The target was an RNA polymerase sigma-70 region 2 domain-containing protein from Actinomycetes, possibly a single domain of it. The binder was an antibody Fv, with its heavy chain (HC) and light chain (LC) each numbered sequentially.

Target: MRGKDPGRLSARSNPTLKDRPMLMALAFRMVGSTHDAEDVVQETYARWYAMSPSARAGIKSATAWLVRVAGRICLDHLGSARVRREKYTGEWLP

Starting design: VH: QVQLQESGPGLVKPSETLSLTCTVSGGSNNWGKYYYGWIRQPPGKGLEWIGSIAFLGFTDYNPSLKSRVTISVDTSKNQFSLKMNSMTAADTAVYYCARERKPKKKKRYGFNNKIIAYWGQGTLVTVSS VL: QSALTQPPSVSGAPGQRVAISCTGSSATISDNNYVHWYQQLPRTAPKLLIYGNSKRASGVPDRFSGSQSGTSASLVITGLQPEDEADYFCQSLEVTSLAEVFGTGTKVTVL

Computed backbone of the complex, before any changes:
């Protein structure tokens, strides 16, 4: 094999499969809905795969990167939800 | 109109900790909508992003500075702060605080990287014995 | 270290066109992120000039325009005016580190 065994690379070189449950748990804790958490996780992986191979090669920890990006997306969801609640539900909710 | 004003010491001794505060005043400031950052500029040189903090305390730091930087927020005082440990002569710069926002449109598979929409006037920090 | 390279200076006479390049890599400039531009007049703080590659900030004259193609971005000033004499910085996100990065800066001189 040129360098590494392909069988050993498949699991280690595809971190997205092992990280998804943790990203779901993180997203659910922040956004409070399974549906919204699934959207966050889907968007997180979309950004990972949108990067060029050379850009991804510069990332030391895929897990750390995925966590940071998921957190940013959760903040965007929370910011939008607060603005919507202030606009539509204002003072009438307890 | 939102205004940002840096405050803190203008002189710091080598190895000591820099502590700066940014006071946000004027206009409507929705802490949950914006991001708050620190940027520095050595005299006659370019701009370097130090870090930013978001609602809920989520922070991002420049990797080259991360080990010695802490950004925090105190919404009750309308302030956010920078601490930078182990100062050296290379850290002499004008330090700016700023308010950042995201673009209104979101790219489906891309990043909506933040816009530094409002800057403080800057404060010179000199590191000298 | 800057991941975005700009020419150190450009110059032009009043009324002329100048262009400022901002050269990056696939990690700093692509169709998947935005380039923003800041103007810094002498002895003042920077201020937002162009955002989202090409949108002018409030109050910015239409002689300023921005664009992005491939791994590069460009700021163009047409009808150069003496008050345009300033330093100009591009800025984007480095997607590998998730760090905000600035270009090396360009001094525009009006002759």
């Amino acid at each position: 094999m040129r360098g590494k065994d392909p069988g050993r690379l498949s699991a280690r070189s595809n971190p997205t499969l092992k990280d998804r449950p943790m990203l779901m748990a993180l997203a659910f804790r922040m956004v409070g809905s399974t549906h919204d958490a699934e959207d966050v996780v889907q968007e997180t992986y979309a950004r990972w795969y949108a990067m060029s191979p050379s850009a991804r090669a510069g990332i030391k920890s895929a897990t750390a990167w995925l966590v940071r990006v998921a957190g940013r997306i959760c903040l965007d969801h929370l910011g939008s939800a607060r603005v919507r609640r202030e606009k539509y539900t204002g003072e009438w909710l307890p | 109109q939102v205004q940002l004003q840096e405050s803190g010491p203008g002189l710091v001794k080598p190895s000591e900790t820099l502590s700066l505060t940014c006071t946000v005043s004027g206009g409507s400031n929705n802490w949950g909508k914006y991001y708050y950052g620190w940027i520095r500029q050595p005299p006659g040189k370019g701009l370097e992003w130090i870090g930013s903090i978001a609602f809920l305390g989520f922070t991002d730091y420049n990797p080259s500075l991360k080990s010695r930087v802490t950004i925090s927020v105190d919404t009750s005082k309308n302030q956010f702060s920078l601490k930078m440990n182990s100062m050296t002569a290379a850290d002499t710069a004008v330090y700016y605080c700023a308010r950042e926002r995201k673009p209104k449109k979101k790219k489906r598979y891309g990043f909506n990287n933040k816009i530094i929409a409002y800057w403080g006037q800057g404060t010179l920090v000199t590191v000298s014995s | 270290q800057s991941a975005l390279t700009q020419p150190p200076s450009v110059s032009g006479a009043p009324g002329q066109r100048v262009a400022i390049s901002c050269t990056g890599s696939s990690a700093t400039i692509s169709d998947n992120n935005y380039v923003h531009w800041y103007q810094q007049l002498p002895r003042t703080a920077p201020k937002l000039l162009i955002y989202g590659n090409s949108k002018r900030a409030s109050g910015v004259p239409d002689r300023f325009s921005g664009s992005q193609s491939g791994t590069s971005a460009s700021l163009v000033i047409t009808g150069l005016q003496p008050e345009d004499e300033a330093d100009y910085f591009c800025q984007s996100l480095e997607v590998t580190s998730l760090a905000e990065v600035f270009g090396t800066g360009t001094k525009v001189t009006v002759l």

Every structure and binding effect described here was predicted by computation, not measured.

The starting design sat on a largely helical surface. In CDR-H2, HC Phe58 lay against target Arg68, Gly71, Arg72 and Leu75, while HC Asp60 formed salt bridges with those arginines. CDR-H3 reached target Ala46, Arg47, Trp65 and Asp76. From CDR-L3, LC Val95, Thr96 and Leu98 covered a mostly nonpolar stretch running from target Met51 to Val69.

## Mutant 1: HC Asn30Ser + Asp60Asn

HC Asn30 only grazed target Glu86, whereas HC Asp60 paired with target Arg68 and Arg72. Following these substitutions, the target was predicted to be bound far worse than by the starting design, which remained the current lead. No reliable pose emerged. Removing a negative charge beside the arginines was the likelier cause, although neither change was tested alone.

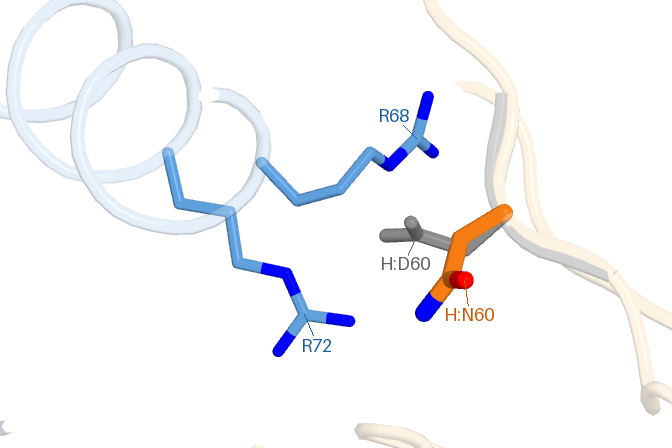
HC Asp60Asn overlaid on the earlier pose beside target Arg68 and Arg72, with the old side chain gray, the new one orange and target residues blue. In every panel, a dashed line is a polar contact in that particular model; some don't hold up in repeat predictions, and the text doesn't count them.

## Mutant 2: HC Asp60Glu + LC Leu98Gln

These substitutions lengthened the acidic HC Asp60 and replaced LC Leu98, which rested on target Trp65, Arg68 and Val69. The pair was evaluated for its effect on binding, and the computed call was strongly unfavorable. The mutant could not be placed with confidence. A polar glutamine may have suited the nonpolar patch poorly, and glutamate may have held its charge in a less useful position.

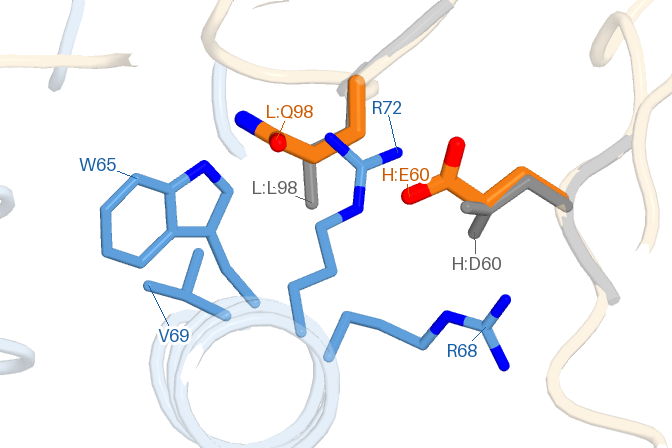
LC Leu98Gln + HC Asp60Glu overlaid on the earlier pose, with target Trp65, Arg68, Val69 and Arg72.

## Mutant 3: HC Gly110Leu + LC Leu98Gly

HC Gly110 made a backbone hydrogen bond to target Arg47, and LC Leu98 covered target Trp65 and Val69. Relative to the current lead, the substitutions weakened the predicted association and left the pose uncertain. Glycine offers no side chain for packing, while leucine at HC 110 could have restricted a backbone turn that glycine allowed.

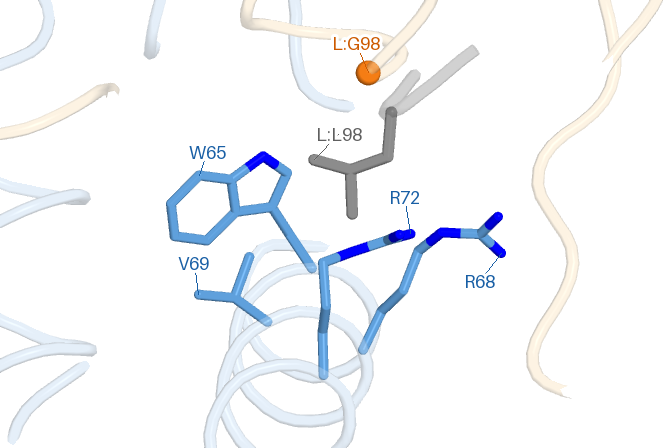
LC Leu98Gly with target Trp65, Arg68, Val69 and Arg72.

## Mutant 4: HC Tyr109Arg + LC Leu98Pro

HC Tyr109 leaned on target Ala46, and LC Leu98 on the helix bearing target Trp65. For this binder, the pair was predicted to hinder binding severely. Without a dependable pose, the causes could only be inferred: arginine added positive charge near an already basic surface, and proline may have distorted CDR-L3.

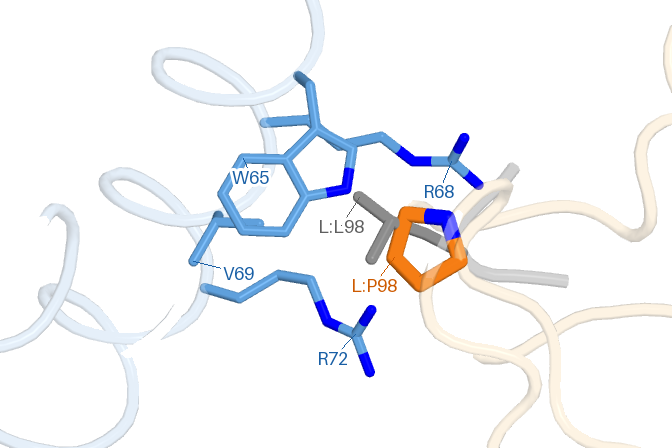
LC Leu98Pro with target Trp65, Arg68, Val69 and Arg72.

## Mutant 5: HC Phe111Val + LC Asn32Asp + LC Thr96Tyr

HC Phe111 contacted target Arg47 and Trp65, LC Asn32 hydrogen-bonded to the backbone of target Ala50, and LC Thr96 touched target Ala55 and Ile59. With all three replaced, the target was expected to be bound far worse than by the current lead. No convincing pose was found. Valine may have been too small or tyrosine too bulky, and aspartate lacks asparagine's hydrogen-bond donor.

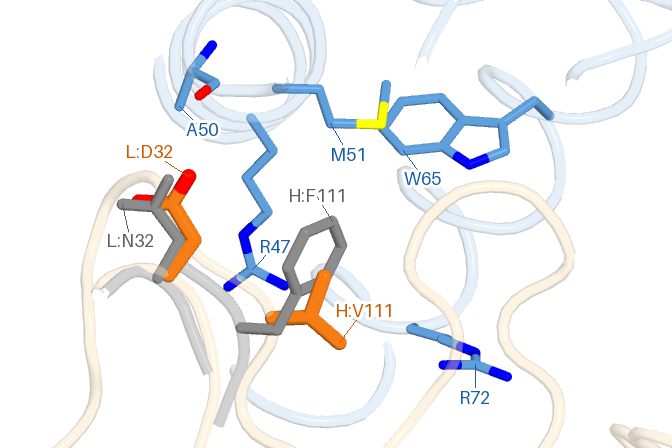
HC Phe111Val + LC Asn32Asp overlaid on the earlier pose, with target Arg47, Ala50, Met51, Trp65 and Arg72.

## Mutant 6: HC Thr59Ser + HC Phe111Ile + LC Thr96Phe

HC Thr59 made a backbone hydrogen bond to target Arg68. HC Phe111 lay against target Arg47 and Trp65, and LC Thr96 against target Ala55 and Ile59. When the combination was evaluated, the predicted effect on binding was strongly unfavorable, with no trustworthy pose. Like the previous mutant, it placed an aromatic ring at LC 96, which hinted at limited room there without proving it.

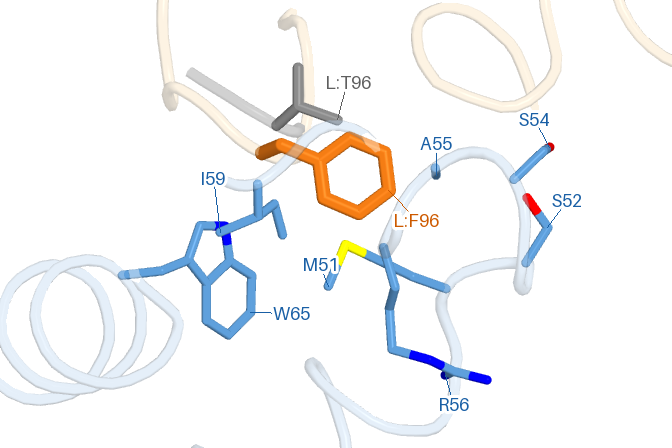
LC Thr96Phe overlaid on the earlier pose, with target residues including Met51, Ala55, Ile59 and Trp65.

## Mutant 7: HC Phe58Pro + HC Tyr109Phe + LC Leu98Phe

HC Phe58 covered the helix face from target Arg68 to Leu75, HC Tyr109 met target Ala46, and LC Leu98 met target Trp65, Arg68 and Val69. Relative to the current lead, these substitutions greatly weakened the modelled association. The pose was unresolved. Proline may have reshaped CDR-H2 and given up its packing, but the other changes could also have contributed.

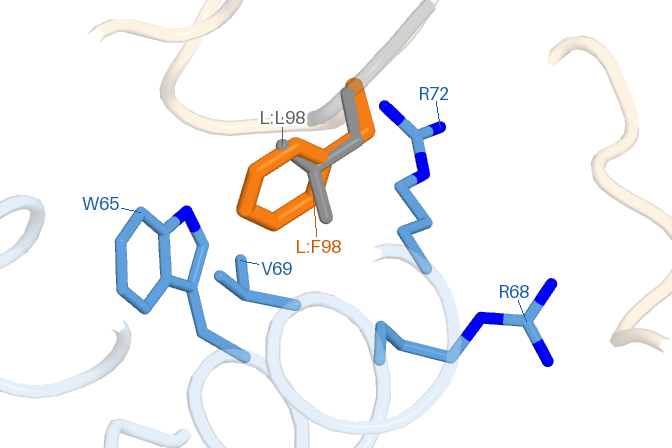
LC Leu98Phe overlaid on the earlier pose, with target Trp65, Arg68, Val69 and Arg72.

## Mutant 8: HC Phe58Tyr + Lys102Glu

HC Phe58 contacted target Arg68, Gly71, Arg72 and Leu75, and HC Lys102 formed a salt bridge with target Asp76. For this binder, the pair was predicted to help binding, and the mutant became the current lead.

HC Tyr58 hydrogen-bonded to the backbone of target Arg68 while still packing on Gly71 and Leu75. HC Glu102 sat beside the like-charged target Asp76, an apparent penalty. The new hydrogen bond may have outweighed this, or a less positive CDR-H3 may have suited the arginine-rich site.

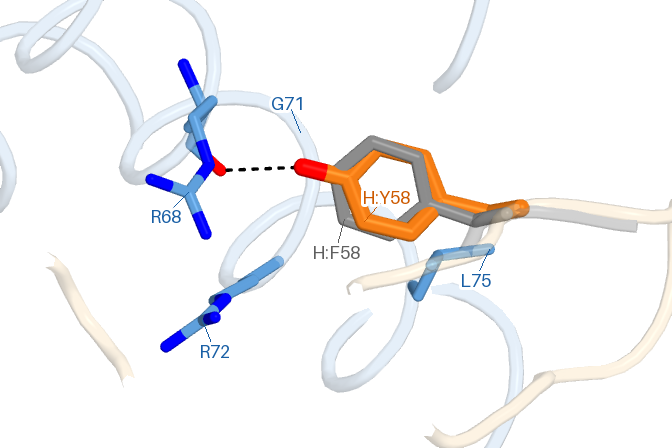
HC Phe58Tyr with target Arg68, Gly71, Arg72 and Leu75.

## Mutant 9: HC Gly32Val + HC Arg108Pro + LC Thr96Ile

HC Gly32 brushed target Gly79 and Arg82, HC Arg108 had no lasting contact, and LC Thr96 touched target Ala55, Gly58 and Ile59. Following these substitutions, the target was predicted to be bound better than by the current lead, and all three were carried forward.

HC Val32 packed against target Leu78, LC Ile96 kept threonine's partners with a more hydrophobic side chain, and HC Pro108 still had no stable contact. HC Tyr58 gained packing on target Arg68, while LC Ser26 lost a hydrogen bond to target Ser54. Better nonpolar coverage was a plausible explanation, though no single substitution could be credited.

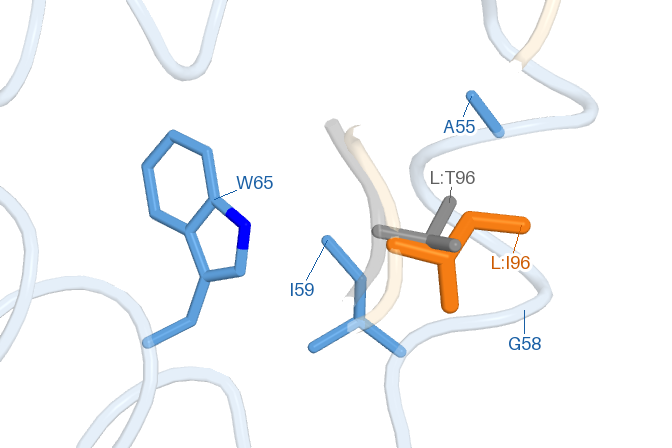
LC Thr96Ile with target Ala55, Gly58, Ile59 and Trp65.

## Mutant 10: LC Leu98Phe

In the current lead, LC Leu98 packed on target Trp65, Arg68 and Val69 and made a backbone hydrogen bond to Arg68. The substitution was evaluated alone, the computed call on binding was unfavorable, and leucine stayed.

The ring additionally reached target Arg72, and LC Ser26 regained its bond to target Ser54. However, the backbone bond to target Arg68 disappeared, HC Tyr35 lost target Leu75, and HC Tyr58 lost target Gly71. The larger side chain probably shifted the whole fit.

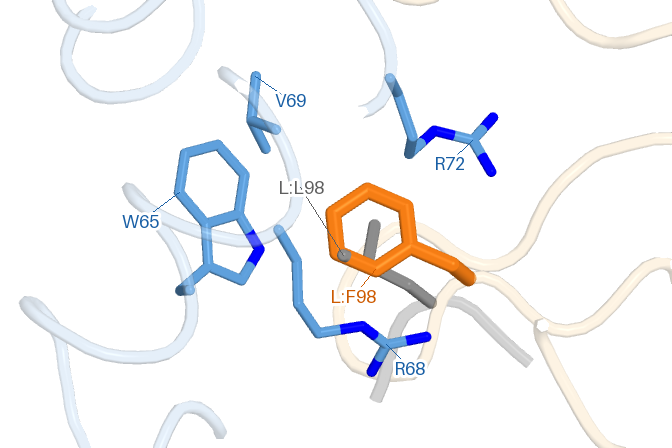
LC Leu98Phe with target Trp65, Arg68, Val69 and Arg72.

## Mutant 11: HC Leu56Tyr + Asp60His

HC Leu56 made only glancing contact with target Met30, while HC Asp60 paired with target Arg68 and Arg72. Relative to the current lead, the substitutions sharply weakened the predicted association, and no credible pose remained. Histidine cannot supply aspartate's negative charge, which was a likely cost, although the bulkier tyrosine may also have interfered.

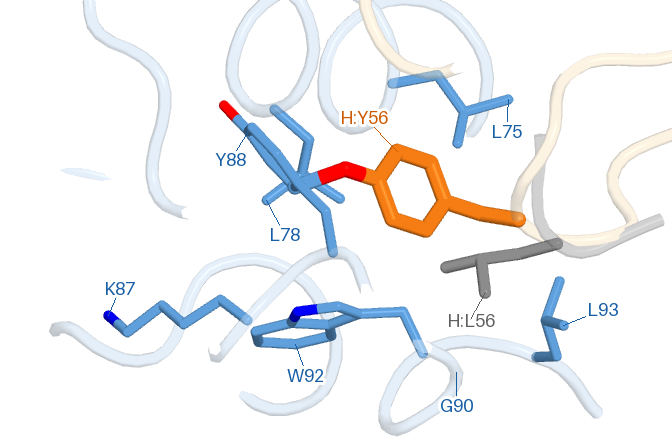
HC Leu56Tyr with target residues including Leu75, Leu78, Tyr88 and Trp92.

## Mutant 12: HC Tyr58Ile + Asn113Ala

HC Tyr58 hydrogen-bonded to the backbone of target Arg68 and lay along Arg68, Gly71, Arg72 and Leu75. HC Asn113 had no persistent contact. For this binder, the pair was expected to help binding, and it gave the new current lead.

HC Ile58 packed on target Met30 and Leu75, and HC Ala113 just reached target Arg72. That arginine changed partners, leaving HC Asp60 for a salt bridge with HC Glu102 and a backbone hydrogen bond with HC Asn112. Either substitution could have enabled this rearrangement, which evidently made tyrosine's hydrogen bond dispensable.

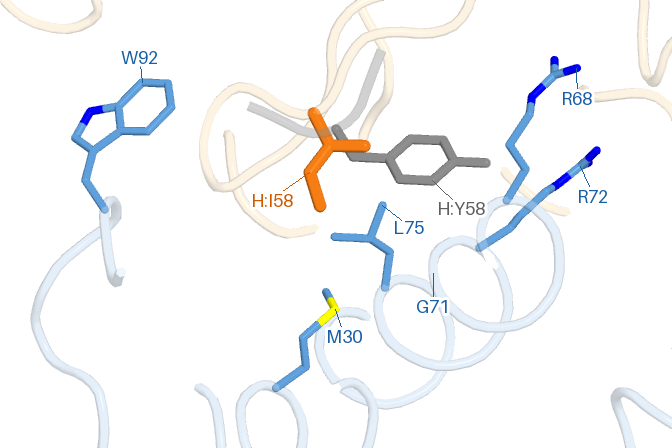
HC Tyr58Ile with target Met30, Arg68, Gly71, Arg72, Leu75 and Trp92.

## Mutant 13: HC Asp60Glu + LC Leu93Gln

HC Asp60 now paired only with target Arg68, and LC Leu93 lay at the edge of target Arg72. Following these substitutions, the target was predicted to be bound far worse than by the current lead.

HC Glu60 switched to target Arg72, which also accepted LC Gln93 as a hydrogen-bond partner. Target Arg68 lost both its salt bridge and its backbone bond with LC Leu98, suggesting that new contacts with Arg72 could not make up for loosening Arg68.

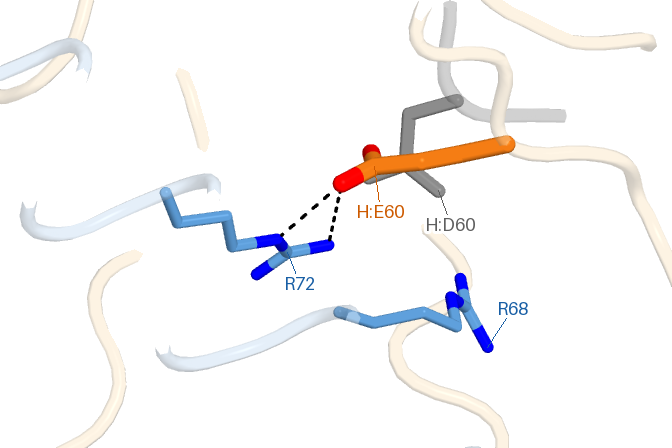
HC Asp60Glu with target Arg68 and Arg72.

## Mutant 14: HC Asp60Glu

Here HC Asp60, the salt-bridge partner of target Arg68, was lengthened on its own. The substitution was evaluated for its effect on binding, and the prediction was unfavorable, so aspartate was kept.

HC Glu60 packed on target Arg68 and bridged to both Arg68 and Arg72, so the contacts did not explain the loss. The longer side chain may have been costlier to hold in place. The decline was smaller than in mutant 13, implying that LC Leu93Gln had added to the harm there.

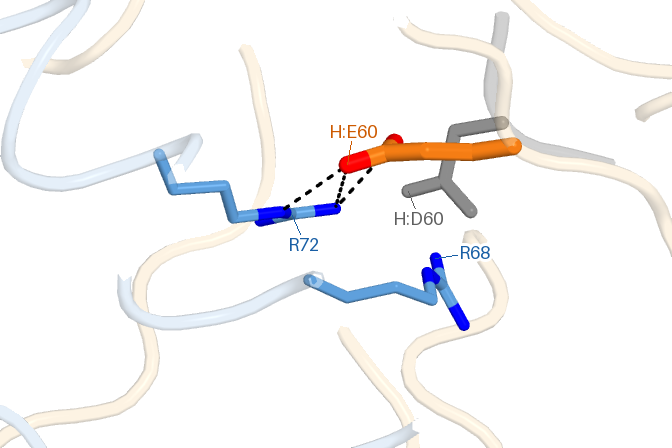
HC Asp60Glu as a lone substitution, with target Arg68 and Arg72.

## Mutant 15: HC Phe111Ile

HC Phe111 rested against target Arg47, Met51 and Trp65. Relative to the current lead, the substitution strengthened the predicted association, and it was retained.

HC Ile111 kept target Arg47 and Trp65, gave up Met51, and gained Val69 and Arg72. The branched side chain appeared to fit between the helices better than a flat ring. Mutant 6 had carried the same substitution, so its poor prediction probably arose from the accompanying changes or the earlier background.

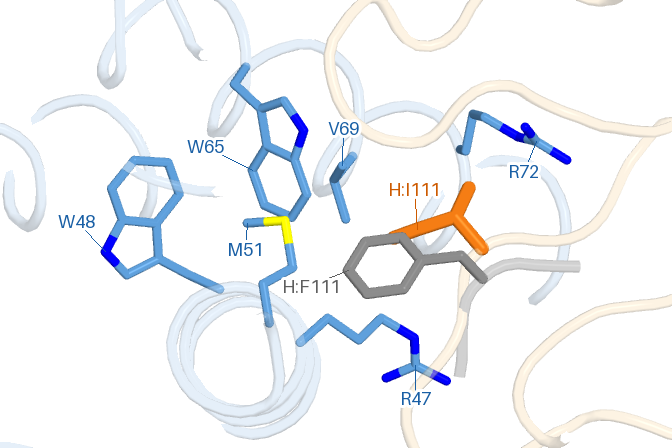
HC Phe111Ile with target Arg47, Trp48, Met51, Trp65, Val69 and Arg72.

## What the predictions favor

Mutant 15 was the best design overall, with a confidently modelled interface and far better predicted binding than the start. It carried HC Gly32Val + Phe58Ile + Lys102Glu + Arg108Pro + Phe111Ile + Asn113Ala, together with LC Thr96Ile.

Final design: VH: QVQLQESGPGLVKPSETLSLTCTVSGGSNNWVKYYYGWIRQPPGKGLEWIGSIAFLGITDYNPSLKSRVTISVDTSKNQFSLKMNSMTAADTAVYYCAREREPKKKKPYGINAKIIAYWGQGTLVTVSS VL: QSALTQPPSVSGAPGQRVAISCTGSSATISDNNYVHWYQQLPRTAPKLLIYGNSKRASGVPDRFSGSQSGTSASLVITGLQPEDEADYFCQSLEVISLAEVFGTGTKVTVL

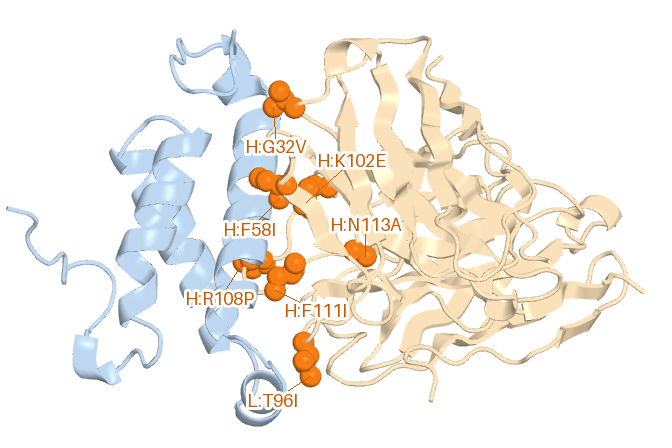
The final complex, with the target pale blue, the binder pale orange and side chains that differ from the start as orange spheres.

The predictions favored medium-sized aliphatic side chains on the target's nonpolar patches. The clearest cases, each tested alone against phenylalanine, were LC Leu98 and HC Ile111 around target Trp65 and Val69. Support was less direct for LC Ile96 on target Ala55 and Ile59, HC Ile58 on target Met30 and Leu75, and HC Val32 on target Leu78, because these arrived with other substitutions.

Among the charged contacts, the predictions favored a short acid at HC 60 facing target Arg68. The final model also paired HC Glu102 with target Arg72 and HC Lys106 with target Asp76. Backbone hydrogen bonds tied HC Lys107, Pro108 and Gly110 to target Arg47, and LC Ser97 and Leu98 to target Arg68, so those loop shapes appeared worth preserving.

The predictions argued against replacing HC Asp60 or LC Leu98, even where the replacement reached more of the target. Aromatic rings at LC 96, proline at HC 58, arginine at HC 109 and leucine at HC 110 also warranted caution, although each was tested only in combination.